The binder covers a mixed surface of helices, short strands and loops, with both hydrophobic and charged side chains, on the putative E3 ubiquitin-protein ligase UBR7 from Protostomia. All structures and binding outcomes here are model predictions, not assay measurements.

Target sequence: MAEKSTSSGPVANGHDAEDDESNAITMVDVLKEETELEEDANAVLGGSDPQNCTYPRGHVKRQAIYACTTCIPAAPDQKPGGICLACSYSCHEGHDLVELYTKRNFRCDCGNSLFGGNKCNLEPGKEINEKNKYNQNFLGVYCTCKRPYPDPEDTNDDEMIQCIMCEDWYHGRHLGVNKAVPSEYGEMICEQCMSDHSFLWHYAGLCCEYFTIWTRNLF

Starting 91-residue minibinder: MKKSGALFIPPDDLLQLIFRALINVSVELIDDHPELTQEEVTKRMRKLMKKVLKEDYPEYSDKSKDDAVIKIFEKFVKGFYSEVNRDRKEE

Folding the sequences together gives this model.
Amino acid sequence: MAEKSTSSGPVANGHDAEDDESNAITMVDVLKEETELEEDANAVLGGSDPQNCTYPRGHVKRQAIYACTTCIPAAPDQKPGGICLACSYSCHEGHDLVELYTKRNFRCDCGNSLFGGNKCNLEPGKEINEKNKYNQNFLGVYCTCKRPYPDPEDTNDDEMIQCIMCEDWYHGRHLGVNKAVPSEYGEMICEQCMSDHSFLWHYAGLCCEYFTIWTRNLF
Amino acid sequence: MKKSGALFIPPDDLLQLIFRALINVSVELIDDHPELTQEEVTKRMRKLMKKVLKEDYPEYSDKSKDDAVIKIFEKFVKGFYSEVNRDRKEE
Repeated sequence: MAEKSTSSGPVANGHDAEDDESNAITMVDVLKEETELEEDANAVLGGSDPQNCTYPRGHVKRQAIYACTTCIPAAPDQKPGGICLACSYSCHEGHDLVELYTKRNFRCDCGNSLFGGNKCNLEPGKEINEKNKYNQNFLGVYCTCKRPYPDPEDTNDDEMIQCIMCEDWYHGRHLGVNKAVPSEYGEMICEQCMSDHSFLWHYAGLCCEYFTIWTRNLF
Repeated sequence: MKKSGALFIPPDDLLQLIFRALINVSVELIDDHPELTQEEVTKRMRKLMKKVLKEDYPEYSDKSKDDAVIKIFEKFVKGFYSEVNRDRKEE
């Protein structure tokens, strides 16, 4: 579906004879700004490409990431790796995949040396992504308890809630509340992240203004 | 009495949008790009919010509510910078 855009820009000025170099720099700057704005919007709204590997885009601000336990078995000494949605379909069909949901600032590892000799069908020749951050979820463990999910040794059936700051997943029972979190709550900022980023408490009142009993009963 | 524990984000589209923009964009911009000033981050976040509200949440973007949402977001960015600047000064 194509939408016709209505352009509304500021009144143009500064088109002196000396602006040829400035116009060229301005055009490059405008295109870069528009690209960054689109990436920022995607980081807020989400979205993933099921057909094209994201590696050529660099570290994507937010995308769906999977761990492949067939290629990289979950083990304490194992260096973790993550793959994009497209590679999960194209390069790891039939493998044992762990859905890690969205991760920030991640670049697809499919087919690099973390994956041994397993080649990427979509973007060959990937290097090690030194700036990737890997939390414990990449090795199949979660929460402060550092247990797998589902946990075969745990008979509780409580749901996990993702921290939007650190991106780990936590059992409701380990979030410092005595009763089940209502199922409609799917996002939170975990206790450690609130402690590490205490400025967030200044804005907790917005949560109270939208009828959250949790913030009103600070006990 | 100190606040502690997790902060649950209510299932409200606008609150979720605000916290996602704050966490996924503004916090990372400030942490990863210390060369950006508060004014530059604020301008970029204002453009972001206008784009997102206009394109994906039109029920919020075609009214005076658009301005109110932007003001709430600007207050978040300002408060965040006050804390970041305090931390940098204590270094």

Mutations are always in the binder, and the residues they contact are the target's.

## Round 1

What happens with p.Asn24Asp, p.Glu28Tyr, p.Phe76Leu and p.Phe80Gly? In helix 1, Asn24 hydrogen-bonds to the Ala43 backbone and Glu28 pairs with Arg104. In helix 3, the phenylalanines meet Tyr203 and Phe199, respectively.

The variant ranks lower than the starting design. Asp24 gains salt bridges to Lys61, Arg62 and Arg104, but Tyr28 cannot form one, Gly80 loses contact and the binder shifts. The losses may outweigh the new charge pairs.

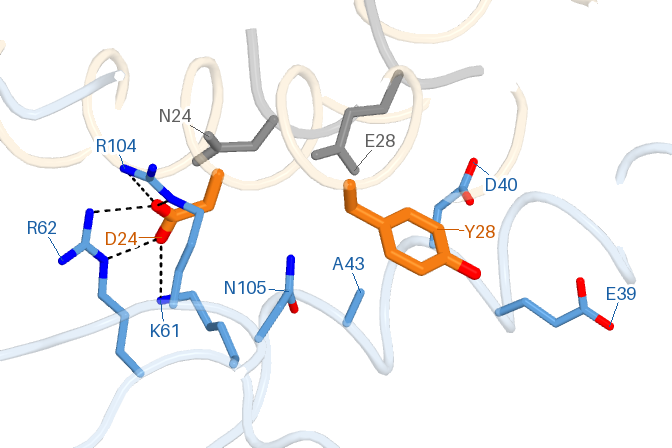
Binder mutations p.Asn24Asp and p.Glu28Tyr near Ala43, Arg62 and Arg104, with old side chains gray, new ones orange and target residues blue. Only one of the repeated predictions is pictured each time, with dashes for its possible hydrogen bonds; the description keeps to bonds found in a majority of the models.

## Round 2

How does p.Ala21Lys fare? Ala21, in helix 1, only grazes Val44.

It is predicted to impair binding. Lys21 finds no lasting partner and the binder moves, perhaps because a long, charged side chain fits poorly beside valine.

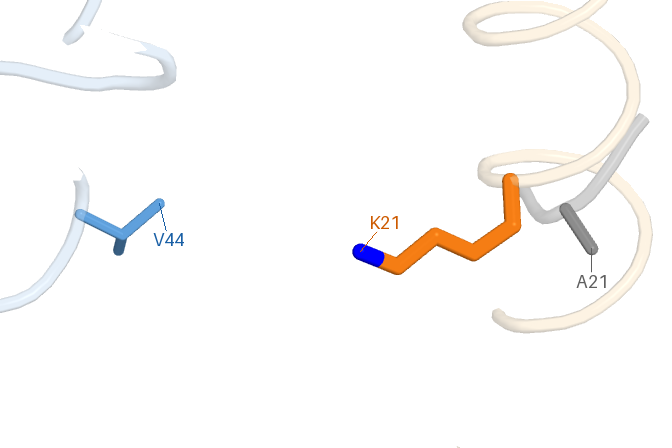
p.Ala21Lys beside target Val44.

## Round 3

What comes of p.Leu7Ile, p.Pro10Lys, p.Phe76Ser and p.Phe80Ala? Leu7, in the binder's strand, pairs its backbone with Ile189 and touches Met194, Ala204 and Cys207. Pro10 meets Cys207, and the phenylalanines meet Tyr203 and Phe199.

This set ranks worse. The strand pairing survives in a shifted pose. Ser76 and Ala80 keep their partners but plausibly bury less of those rings.

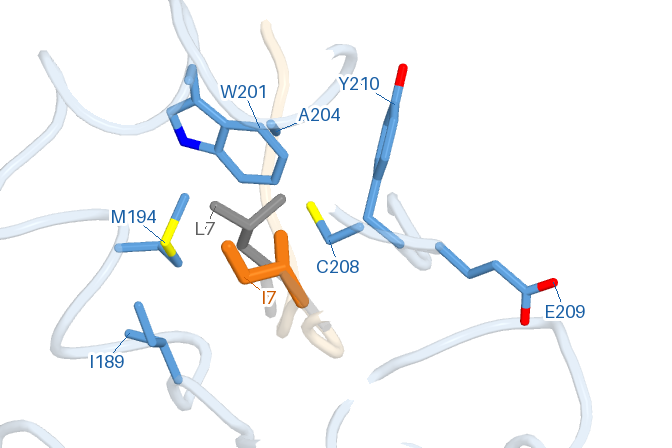
p.Leu7Ile near target Ile189, Met194 and Trp201.

## Round 4

What about p.Leu7Thr, p.Asp12Tyr, p.Leu48Arg and p.Gly79Ile? Leu7 lies by Ile189 and Met194, Asp12 meets Tyr210, and Leu48 in helix 2 rests against Leu37, Asp40 and Ala41. Gly79 has no steady partner.

They are predicted to destabilize the complex greatly. Tyr12 reaches Phe211 and Ile79 reaches Phe199, but Thr7 packs only against Met194 and Arg48 disengages. Making two hydrophobic contact points polar is a likely cost.

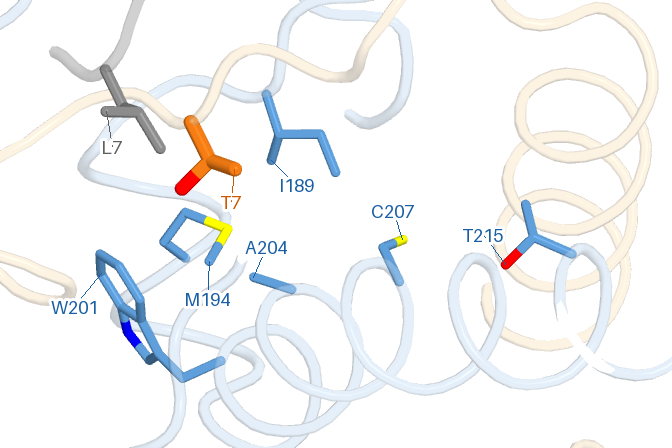
p.Leu7Thr near target Ile189, Met194 and Ala204.

## Round 5

What does p.Phe8Tyr do? This strand residue touches Leu175, Val177, Val181, Tyr185 and Met188.

The rank is essentially unchanged, and Phe8 stays. Tyrosine keeps those neighbors except Val177, and its hydroxyl appears to add nothing.

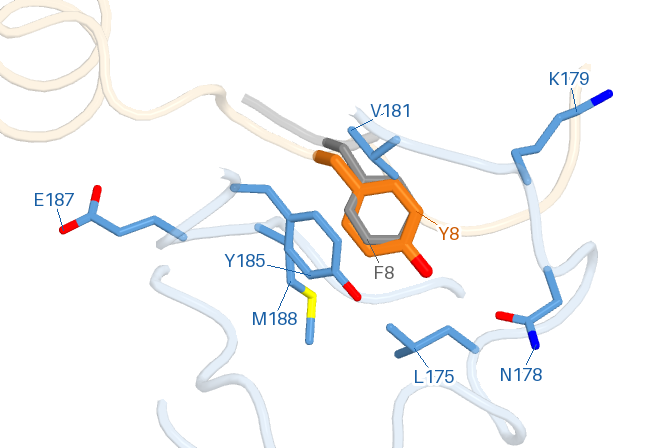
p.Phe8Tyr near target Leu175, Tyr185 and Met188.

## Round 6

How do p.Lys3Asn, p.Ala6Lys, p.Ile9Trp and p.Glu83Val perform? Lys3 touches Trp201 and Leu218, Ala6 touches Leu175 and Cys190, and Glu83 meets Phe199. Ile9 pairs its backbone with Glu187 and contacts Ile164 and Met188.

The result is far inferior by the score, and the binder cannot be placed reliably. Larger side chains at 6 and 9 may crowd the strand pairing.

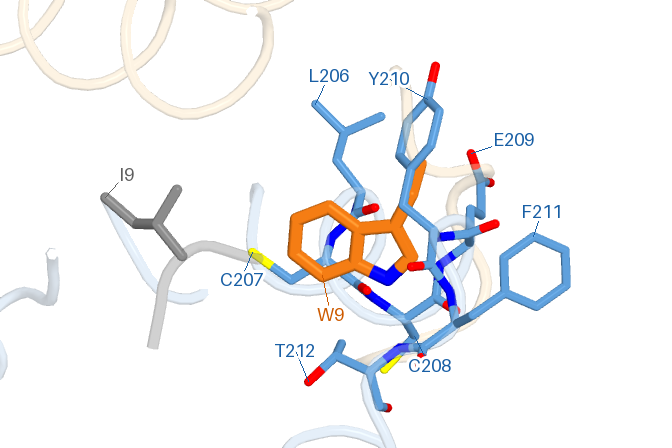
p.Ile9Trp laid onto the earlier design's pose, near target Leu206, Cys207 and Tyr210.

## Round 7

What follows from p.Gly5Ser, p.Ala6Pro, p.Val25Phe and p.Glu55Lys? Gly5 brushes Glu191 and Trp201, Ala6 meets Leu175 and Cys190, Val25 touches Asp40, and Glu55 has no regular contact.

Together they rank lower. Lys55 gains a salt bridge to Glu38 and Pro6 keeps its neighbors, but Phe25 loses Asp40. The contacts single out no cause.

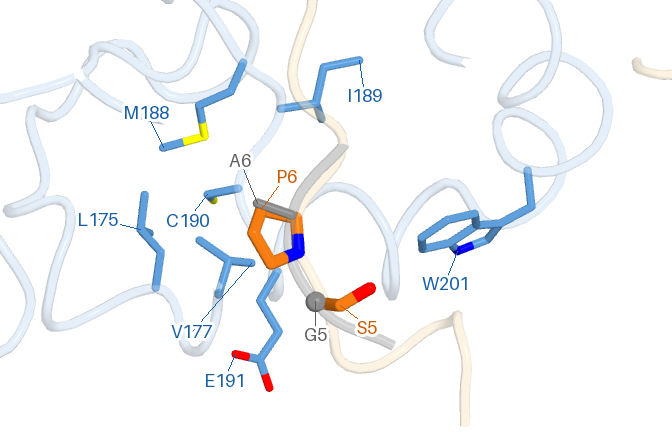
p.Ala6Pro and p.Gly5Ser near target Leu175, Cys190 and Glu191.

## Round 8

What is the effect of p.Lys78Asp? Lys78, in helix 3, makes no steady contact.

Predicted binding is about the same, and the mutation is not kept. Asp78 also has no partner, which probably explains why reversing the charge matters little.

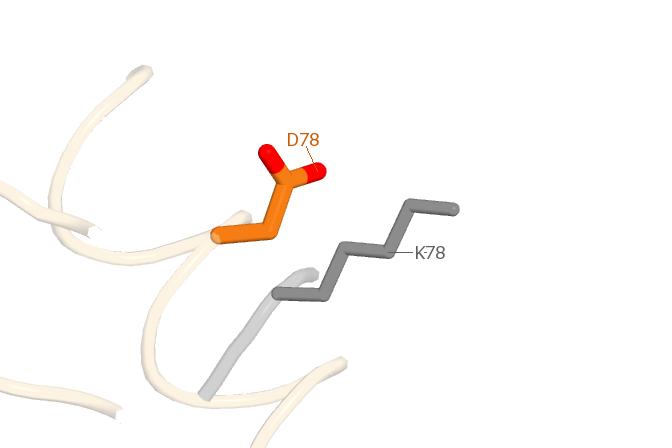
p.Lys78Asp, with no target residue close enough to draw.

## Round 9

Where do p.Ala6Trp, p.Ile9Asn, p.Asp12Leu and p.Gln16Asn lead? Ala6 sits against Leu175 and Cys190, Ile9 against Ile164 and Met188, and Asp12 against Tyr210. Gln16 skims Glu187.

The design ranks far worse, with no trustworthy binding arrangement. As in round 6, positions 6 and 9 both change, hinting that this segment is sensitive.

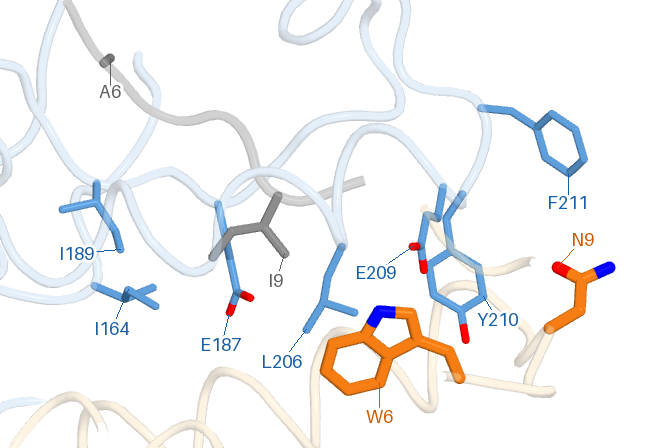
p.Ala6Trp and p.Ile9Asn laid onto the earlier design's pose, near target Ile164, Glu187 and Ile189.

## Round 10

What do p.Asp12Asn, p.Leu15Phe, p.Asn24Phe and p.Lys75Arg bring? Asp12 and Leu15 touch Tyr210, Asn24 bonds to Ala43, and Lys75 just reaches Tyr203.

The rank holds roughly level, so the starting design remains the running best. Asn12 and Arg75 lack contacts, while Phe15 meets Cys207, Tyr210 and Phe211, and Phe24 meets Asp40, Ala43 and Val44. Added packing may offset the lost hydrogen bond.

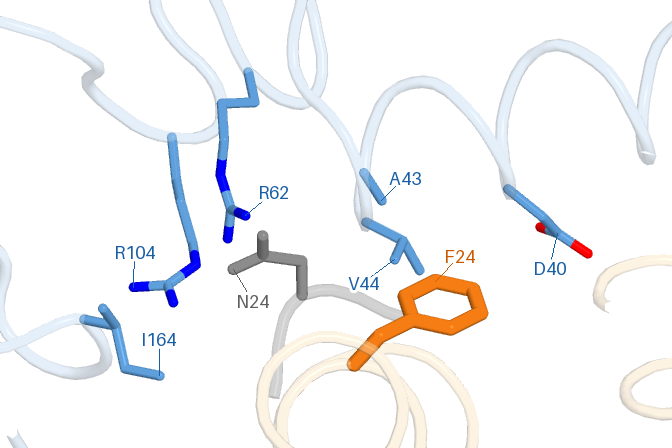
p.Asn24Phe near target Asp40, Ala43 and Val44.

## Round 11

How does p.Ile9Val compare? Ile9 pairs with the Glu187 backbone and touches Ile164 and Met188.

It is predicted to improve binding and becomes the running best. Val9 gives up Ile164 and Met188 but adds a backbone hydrogen bond to Gly186. Still β-branched but shorter, valine may let the strands settle together. That bond also appears in lower-ranked rounds 1 to 3, so it is not sufficient alone.

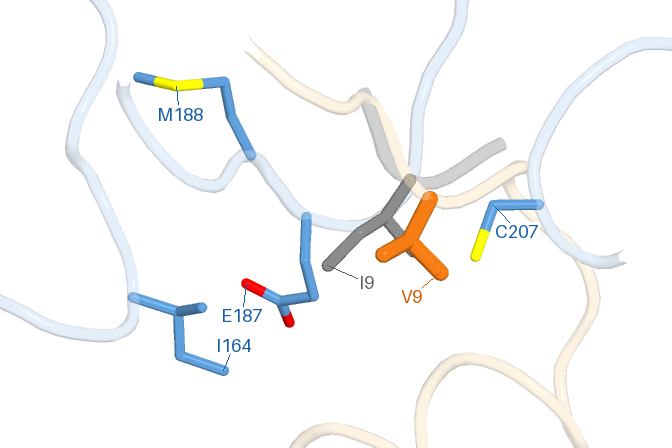
p.Ile9Val near target Ile164, Glu187 and Met188.

## Round 12

What happens with p.Gly5Trp, p.Phe8Ile, p.Pro10Leu and p.Phe19Asn? Gly5 lightly touches Leu175 and Glu191, Phe8 lies among Leu175, Tyr185 and Met188, Pro10 meets Cys207, and Phe19 contacts Ile189 and Cys207.

This combination ranks far lower than the running best, and its placement is uncertain. Crowding at 5 or lost hydrophobic packing at 19 could contribute.

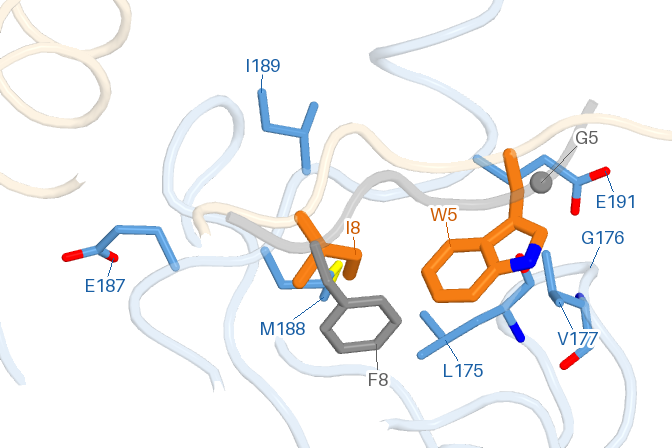
p.Phe8Ile and p.Gly5Trp laid onto the earlier design's pose, near target Leu175, Met188 and Glu191.

## Round 13

What does p.Pro11Asn change? Pro11, in the loop after the strand, rests on Glu184 and Tyr185.

The mutation is predicted to destabilize the complex. Asn11 hydrogen-bonds to the backbone of Ser183, Glu184 and Gly186, yet binder Ala6 loses its backbone bond to Leu175. Proline's rigidity may be worth more than the added bonds.

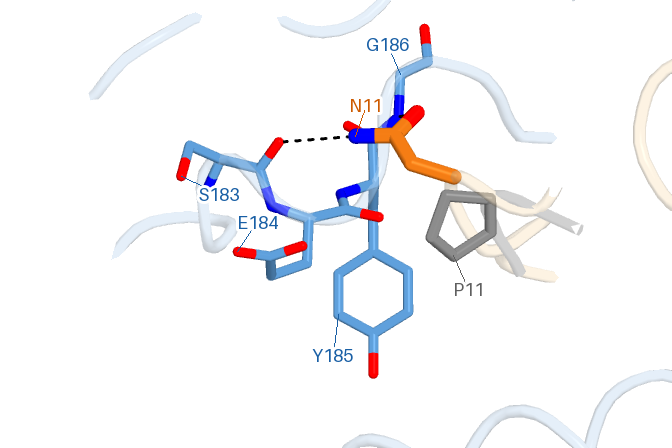
p.Pro11Asn beside target Ser183, Glu184, Tyr185 and Gly186.

## Round 14

And p.Asn24Leu? In the running best, Asn24 hydrogen-bonds to both Arg104 and the Ala43 backbone.

Leucine is inferior by the score. It touches Arg62 and Ile164 but cannot make those bonds, a likely cost. Phe24 in round 10 lacks them too, but there different packing or the accompanying mutations may compensate.

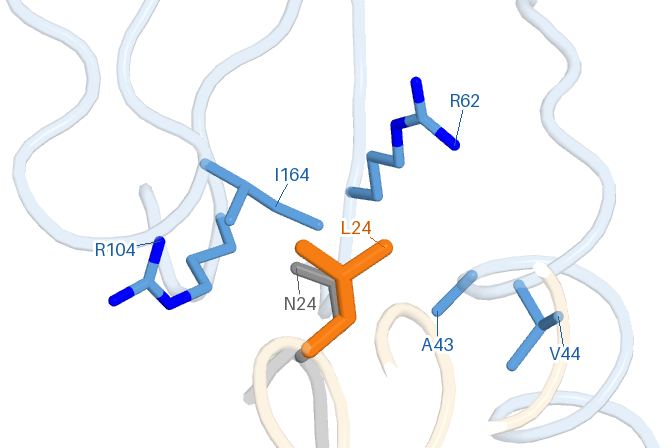
p.Asn24Leu near target Ala43, Arg62, Arg104 and Ile164.

## Round 15

How do p.Gly5Glu, p.Ala6Pro, p.Pro11Asn and p.Ile23Val fare? Gly5 brushes Trp201, Ala6 bonds to the Leu175 backbone, Pro11 meets Glu184 and Tyr185, and Ile23 touches Ile164 and Met165.

They are predicted to impair binding severely. The binder shifts, though Glu5 touches Trp201 and Val23 keeps its partners. Pro6, lacking an amide hydrogen, loses the Leu175 bond, which may compound the cost that p.Pro11Asn shows alone.

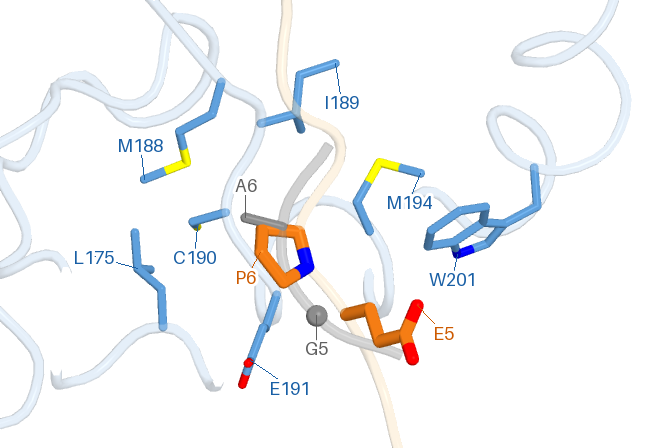
p.Ala6Pro and p.Gly5Glu near target Leu175, Cys190 and Trp201.

## Round 16

What comes of p.Phe8Leu, p.Lys51Leu, p.Tyr60Leu and p.Ala68Ile? Phe8 has neighbors including Leu175, Tyr185 and Met188, and Lys51 touches Leu37 and pairs with Glu38. Loop residue Tyr60 and helix 3 residue Ala68 have no steady partners.

The variant ranks higher and becomes the running best. In a shifted pose, Leu8 keeps Tyr185 and Met188, and Leu51 keeps Leu37. Leu60 reaches Leu218 and Phe219, and Ile68 also meets Leu218. This new hydrophobic patch may explain the gain, though no mutation can be credited individually.

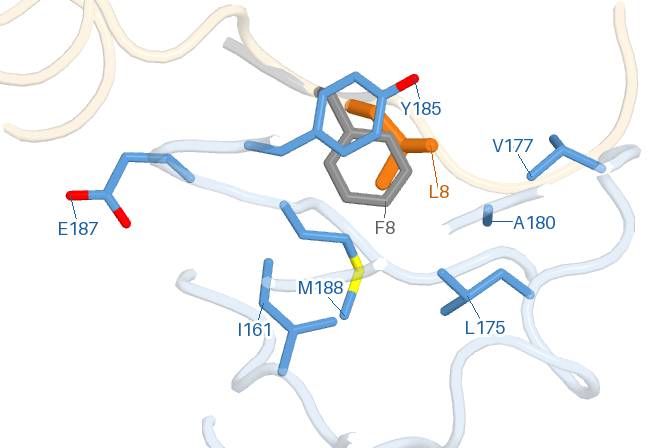
p.Phe8Leu near target Leu175, Tyr185 and Met188.

## Round 17

What does p.Pro10Lys do by itself? Pro10, just past the strand, now lies against Cys207 and Phe211.

It ranks worse. Lys10 only skims Tyr185 and Gly186, and binder Asp12 and Leu15 lose Tyr210. Proline probably holds this loop in shape against the target helix.

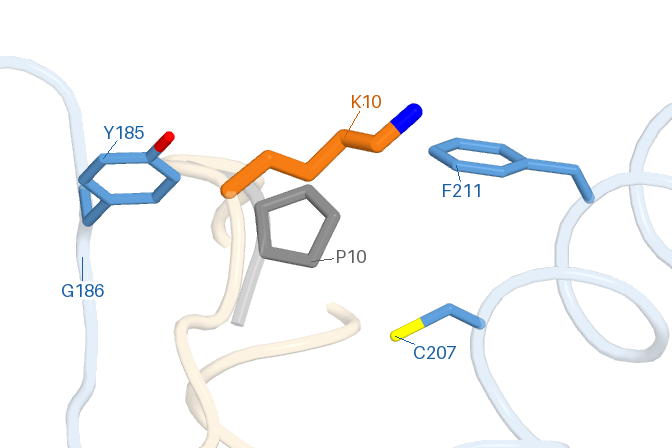
p.Pro10Lys near target Tyr185, Gly186, Cys207 and Phe211.

## The overall best

The round 16 design is best, carrying p.Phe8Leu, p.Ile9Val, p.Lys51Leu, p.Tyr60Leu and p.Ala68Ile. It ranks far higher than the start, with a confidently predicted interface.

Final sequence: MKKSGALLVPPDDLLQLIFRALINVSVELIDDHPELTQEEVTKRMRKLMKLVLKEDYPELSDKSKDDIVIKIFEKFVKGFYSEVNRDRKEE

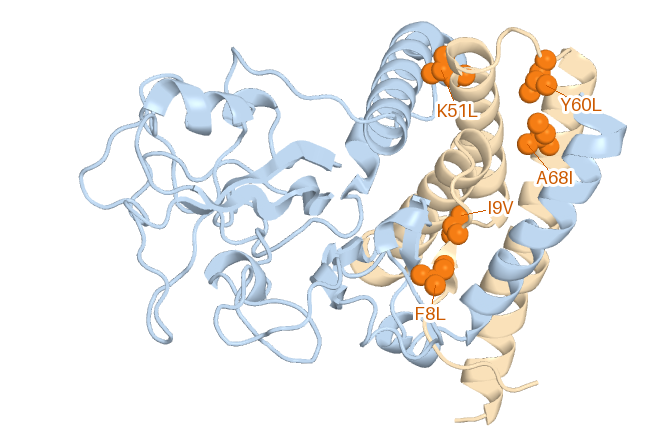
The final complex, with the target pale blue, the binder pale orange and side chains that differ from the start as orange spheres.

## What this target wants

The predictions favor a short binder strand paired with target Gly186, Glu187 and Ile189, with leucine at 7, valine at 9 and alanine just before it at 6. Position 8 accommodates leucine, phenylalanine or tyrosine against Tyr185 and Met188. Prolines at 10 and 11 each outrank the single replacement tested.

On the helices, the best model places hydrophobic binder residues 15, 19 and 23 against target Leu206, Cys207 and Ile164, Leu48 against Leu37, and Phe76 and Phe80 against Tyr203 and Phe199. Aliphatic residues at 60 and 68 cover Leu218, although their benefit is untested alone. Position 24 favors asparagine over leucine beside Ala43 and Arg104.

The predictions argue against lysine at 10 or 21 and asparagine at 11. Less certainly, because they appear only in combinations, they disfavor proline or bulk at 6, tryptophan or asparagine at 9, polar residues at 7, 19 or 48, and smaller residues at 76 and 80. New salt bridges and hydrogen bonds alone do not ensure better predicted binding.